An arginine sits on a strand of the target, the surface-adhesin protein E-like domain-containing protein from Betaproteobacteria, in a site that mixes charged side chains with valines and leucines. A nanobody against this site was varied by successive swaps, each mutant being compared with the best design so far, called the reference. All structures and binding outcomes were predicted by a model, not measured.

Target sequence: MLGIAVCLLAAPGWANGPWEVVLETPAEVVAVDRSSLRRDTHRVSFRERRSLRGGQLDAYSQRPLREVLVKRVIDCRTRRIATLSNAVFSNDDALVEHRAVHLSDAVWKSVRQDDPVFRQVCGGS

Starting nanobody, numbered sequentially along the chain: QVQLVESGGALVQPGGSLRLSCAASGFDVDDYSPRWYRQAPGKEREWVAGMISFSTITSYEDSVKGRFTISRDDARNTVYLQMNSLKPEDTAVYYCNVAGRNEYWGQGTQVTVSS

Here is the predicted structure of the unmutated complex.
Amino acid sequence: MLGIAVCLLAAPGWANGPWEVVLETPAEVVAVDRSSLRRDTHRVSFRERRSLRGGQLDAYSQRPLREVLVKRVIDCRTRRIATLSNAVFSNDDALVEHRAVHLSDAVWKSVRQDDPVFRQVCGGS
Amino acid sequence: QVQLVESGGALVQPGGSLRLSCAASGFDVDDYSPRWYRQAPGKEREWVAGMISFSTITSYEDSVKGRFTISRDDARNTVYLQMNSLKPEDTAVYYCNVAGRNEYWGQGTQVTVSS
């Protein structure tokens, strides 16, 4: 469980990484933390932030939700992506959800070559 | 080809249950925020339930809270709406919707609750 580590990273300083916005829509702003990129052969792990714009409330706690932070890994050769962990924060900085999986249990799915996250992580290297 | 296809709409008696399914193809549903909307005859389409991308967090319109449950199966790329304790007021066409880098809509499935 990565919840304790995420709580330790809740201070404003960890949010100040070089977040690059790769997509902005009415529902969300998607950014990639360029300082988090870790390459192992064709695979790149990184952090992604989804800033929520819709004012969604958690049904259980009734807390308004601010953002989802995810750790993902892309296999740039095969164009496959998996999500390794999430952390969901409320507007008042409460950790509402934290989940993680081992890489060996991760679900890999195709990612399109024109995907803004794929291009940011695998393009231009 | 991007596609959302709903199924499971039916005629059911008050107090009954239904499970709606929304199968997605051409994109990863986990990467989007799935939602269910409904539209009763003569009324505007209204939001019913939603989930947050990469998350199990759910939200509900007040009149369905406690009776309806949205969920998703990432391995099957499918979103569900479990509807319990159905009332005549729940009669509507139900639409699956996802929001994220794009917005996609299904064709709708009819739910009718009547004796």

That arginine, target R50, shared two binder partners with target R72: D31 of CDR1 formed salt bridges with both, and F54 of CDR2 lay against them. Binder I57 rested on target L65, V88 and V96, while R101 of CDR3 paired with target D115.

D30→S with S53→F reduced predicted binding. Both positions had only grazed the target; now S30 hydrogen-bonded to target K109, and F53 lay against target R50, V70 and R72. However, binder D28 and D31 lost their salt bridges to K109 and R50 respectively, which may have outweighed the new packing.

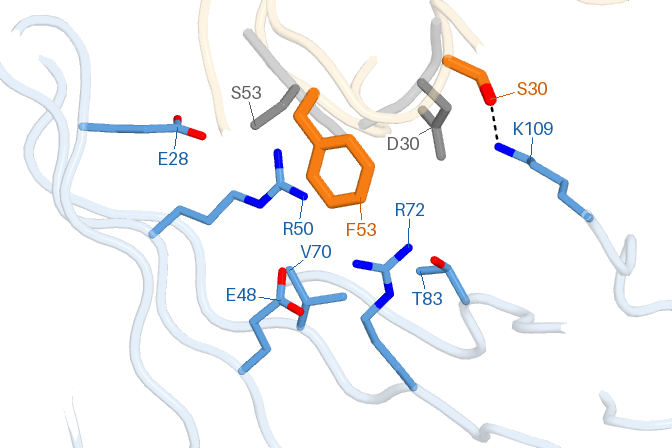
S53→F and D30→S near target R50, V70, R72 and K109, with old side chains gray, new ones orange and target residues blue. Dashes in these pictures mark polar contacts in a single prediction; only those that persist from model to model count as bonds in the text.

D31→W with R101→K sent computed binding sharply down. The mutant could not be placed reliably on the target. Replacing the acid that paired with target R50 and R72 by a bulky ring was a plausible cause, though lysine may also have been a poor substitute beside target D115.

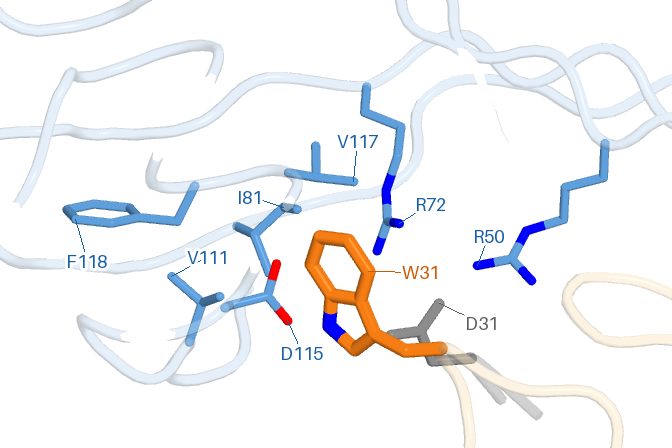
D31→W beside target R50, R72 and D115.

D28→N with D30→E improved predicted binding, and this mutant became the reference. N28 gave up the salt bridge to target K109 but stayed against it and hydrogen-bonded to the backbone of target S110. The longer E30 took over the bridge and added a hydrogen bond to target T83, suggesting that the two swaps complemented each other.

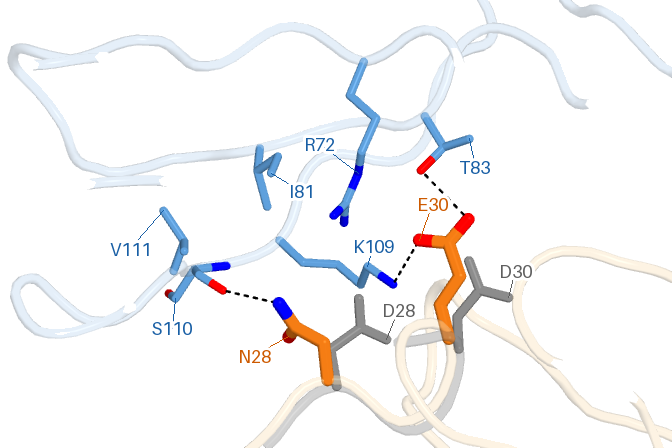
D28→N and D30→E near target T83, K109 and S110.

The mutant carrying D31→N and S59→K was predicted to bind far worse. No dependable complex emerged. Neutral asparagine could not keep the salt bridges to target R50 and R72, and a long lysine replaced a serine that had rested against target Y60; either could have been responsible.

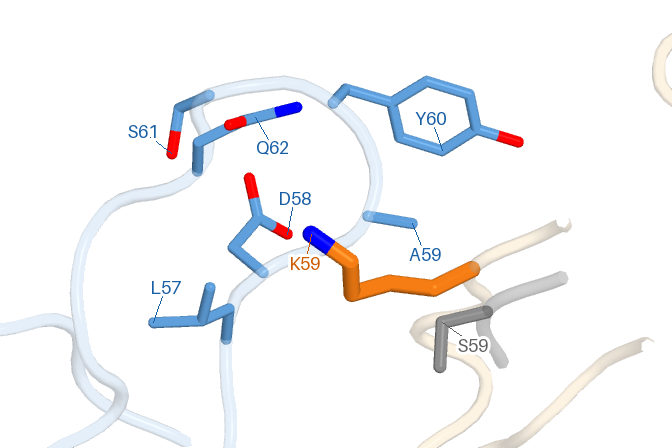
S59→K beside target D58, A59 and Y60.

E30→W with F54→D was computed to be strongly unfavorable, leaving the binder's position uncertain. E30 had bonded to target T83 and K109, and F54 had covered target R50, V68, V70 and R72. Although aspartate suits arginines in charge, it probably could not replace that nonpolar surface.

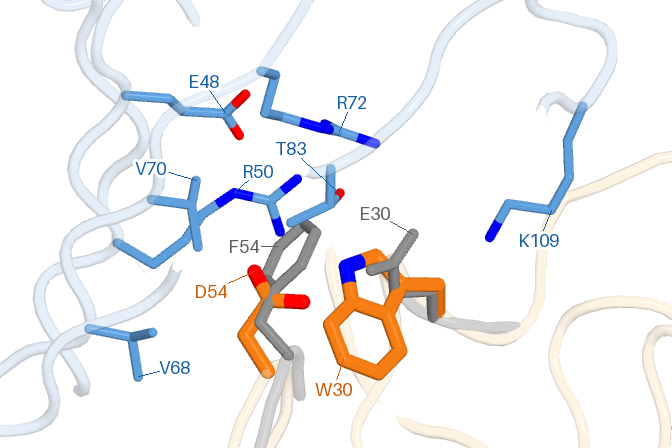
F54→D and E30→W laid onto the earlier pose, near target R50, V70, R72 and K109.

With E30→V and I57→Y, predicted binding fell steeply. V30 lost the bonds to target T83 and K109. Y57 kept target L65 and hydrogen-bonded to target S61, but left V88, V96 and E97. The binder shifted and its R101 parted from target D115, perhaps because tyrosine fitted poorly where isoleucine had sat.

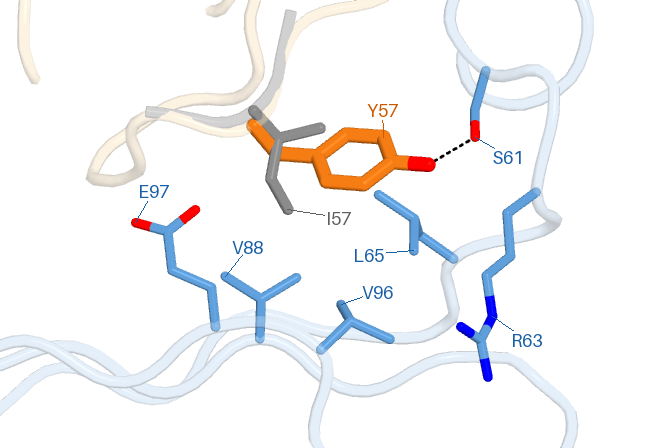
I57→Y among target S61, L65, V88 and V96.

S55→Q with G100→I was expected to give a much weaker binder, and no clear binding mode was found. S55 had only brushed the target, whereas the backbone of G100 had hydrogen-bonded to target T25. Both swaps added bulk, possibly where there was little room.

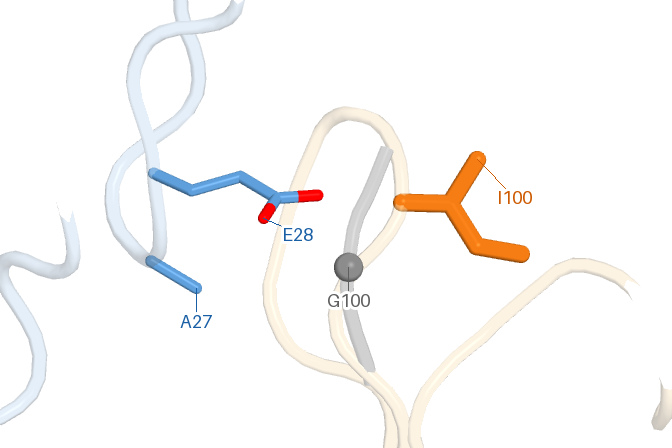
G100→I beside target A27 and E28.

After E30→D and R101→V, computed binding went down. The shorter D30 kept the salt bridge to target K109 but lost the hydrogen bond to T83. V101 lay against target L23 and P116 but could not pair with D115. The binder also moved, breaking the bridge from its D31 to target R50, so lost polar contacts were a likely cost.

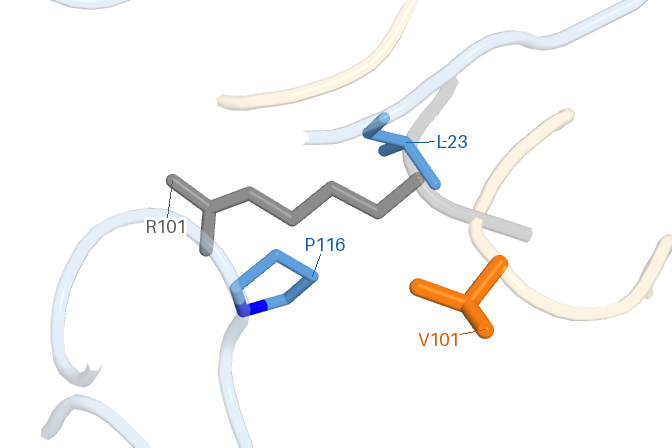
R101→V near target L23 and P116, with the old binder laid onto the new pose.

F54→G with I57→V greatly reduced predicted binding. G54 retained the backbone hydrogen bond to target N86 but none of the ring's packing, while V57 still touched target L65 and V88 and exchanged V96 for D58. The missing ring seemed the larger loss, although neither swap was tested alone.

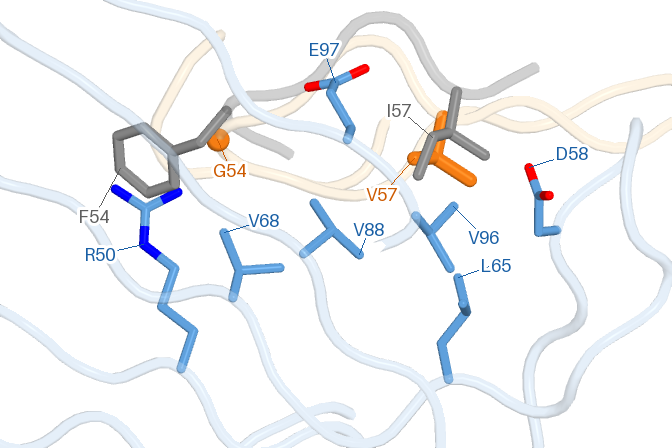
F54→G and I57→V near target R50, L65, V68 and V88.

D31→T with S55→T was predicted to bind better, and both swaps were carried forward. T31 kept the backbone hydrogen bond to target R50 while giving up the salt bridges to R50 and R72, which were therefore dispensable here. T55 settled against target V68 and V88, where its added methyl group plausibly suited the nonpolar surface.

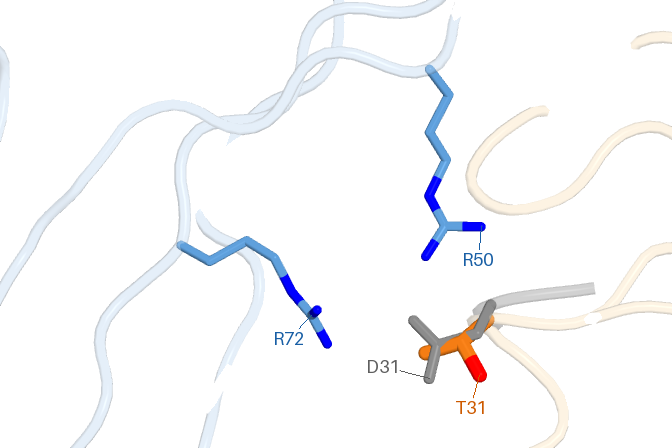
D31→T beside target R50 and R72.

N28→D with T31→D, restoring two starting residues, drove computed binding far down. D28 formed salt bridges with target R72 and K109, and D31 with target R50 and R72. Against these gains, the hydrogen bond to target S110 disappeared and D31 lay near the like charge of target D115. Repulsion and the cost of stripping water from acids may have contributed, but the contacts did not fully explain so large a drop.

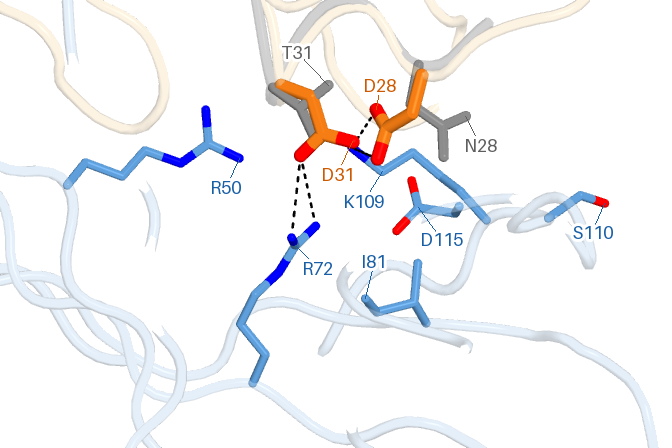
T31→D and N28→D near target R50, R72, K109 and D115.

F54→Y with T58→Q was computed to be highly unfavorable. Y54 kept most of the ring's contacts, lost target T83 and added hydrogen bonds to target E48 and R72. Q58 made a backbone hydrogen bond with target A59. These contacts offered no clear explanation, though burying a hydroxyl can cost more than its bonds return.

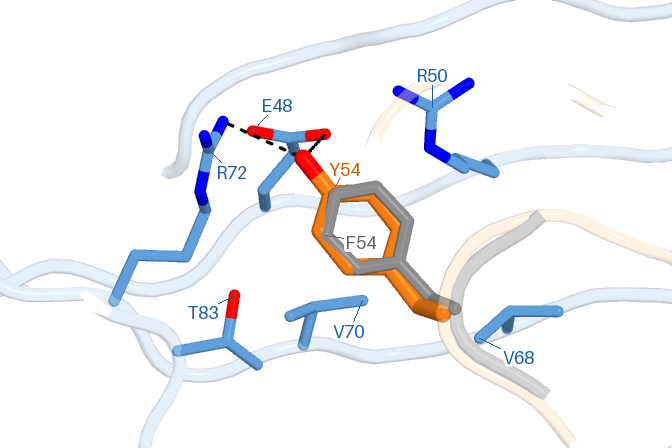
F54→Y among target E48, R50, V70 and R72.

With S33→F and I52→L, computed binding went up, giving a new reference. S33 had made no lasting contact, whereas F33 lay against target A27, E28 and L52. The binder's own L52 kept target Q56 but no longer touched target L52. The ring probably helped by covering that leucine and widening the interface.

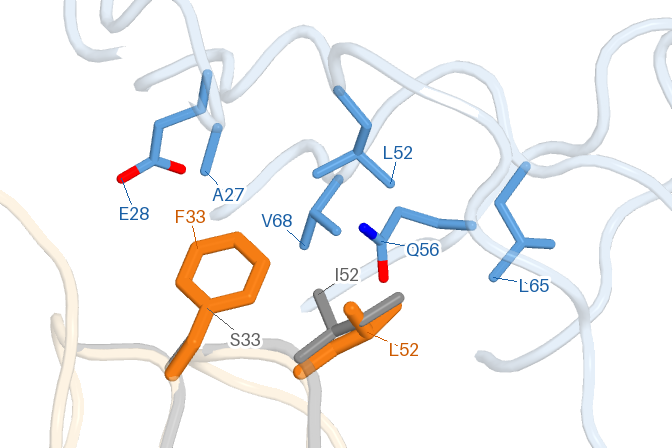
I52→L and S33→F near target A27, E28, L52 and Q56.

F33→R with L52→W was expected to make a far weaker binder. It had no well-defined placement. Arginine removed the ring that lay against target A27, E28 and L52, and tryptophan may have been too large beside target Q56.

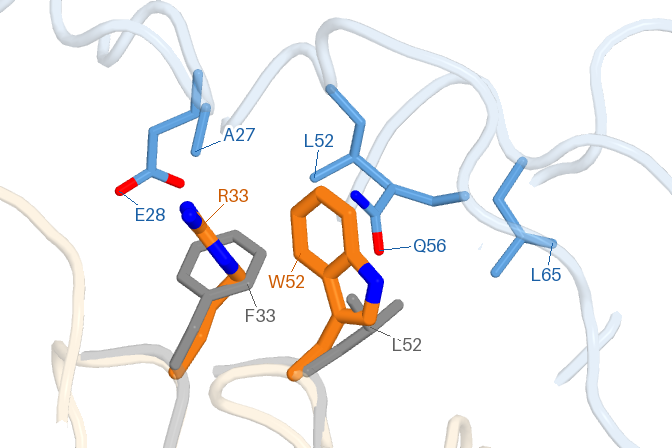
L52→W and F33→R laid onto the earlier pose, near target A27, E28, L52 and Q56.

For T55→I with T56→D, predicted binding was much reduced, and the complex could not be modelled with confidence. T56 had hydrogen-bonded to target E97, which an aspartate would be likely to repel. Isoleucine may also have crowded target V68 and V88.

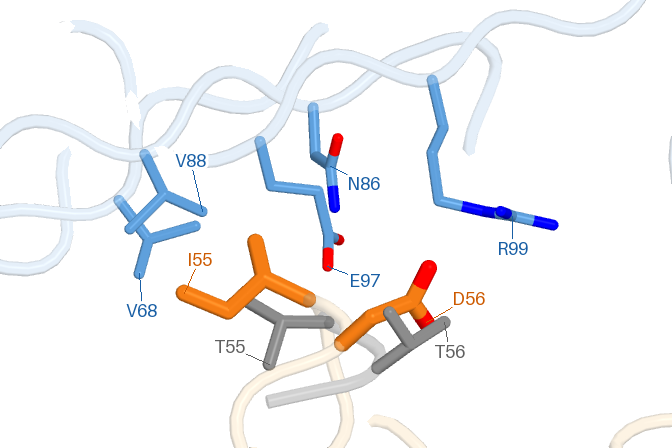
T55→I and T56→D laid onto the earlier pose, near target V68, V88, E97 and R99.

E30→P with T31→K was predicted to bind much worse, with no reliable docked arrangement. Proline removed the side chain that bonded to target T83 and may have distorted CDR1, while lysine would have brought positive charge toward target R50 and R72.

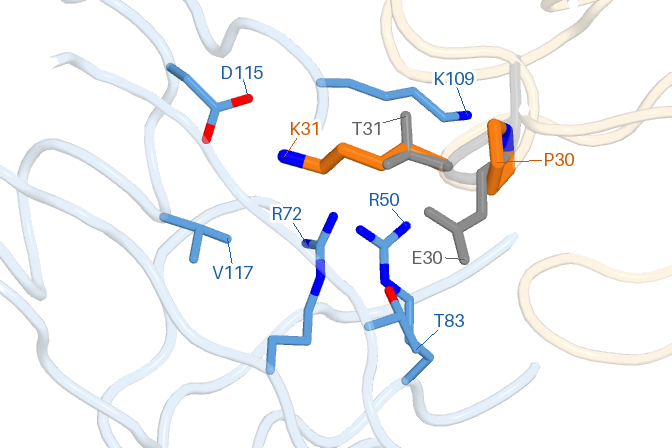
T31→K and E30→P laid onto the earlier pose, near target R50, R72 and T83.

The best design combined D28→N, D30→E, D31→T, S33→F, I52→L and S55→T, and was predicted to bind far better than the start, with a confidently modelled interface.

Final sequence: QVQLVESGGALVQPGGSLRLSCAASGFNVETYFPRWYRQAPGKEREWVAGMLSFTTITSYEDSVKGRFTISRDDARNTVYLQMNSLKPEDTAVYYCNVAGRNEYWGQGTQVTVSS

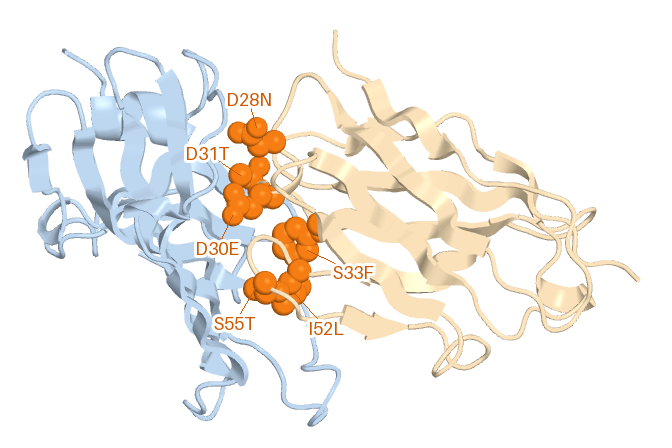
The final complex, with the target pale blue, the binder pale orange and the side chains that differ from the start as orange spheres.

Because swaps came in pairs, preferences at single positions remained inferences. The predictions favored a closely fitted, largely nonpolar center: phenylalanine at binder position 54 against target R50, V70 and R72, isoleucine at 57 on target L65 and V88, and threonine at 55 on target V68 and V88. Phenylalanine at 33, accompanied by leucine at 52, extended the interface across target A27, E28 and L52.

Around this center they favored polar binder residues: asparagine at 28 for the backbone of target S110, glutamate at 30 for target T83, threonine at 31 beside target R50, threonine at 56 for target E97, and arginine at 101 for the acidic target loop containing D114 and D115. They disfavored mutants that replaced binder F54, put large side chains at 31, 52, 57 or 100, or brought like charges together. Even at this arginine-rich site, extra salt bridges did not ensure better predicted binding.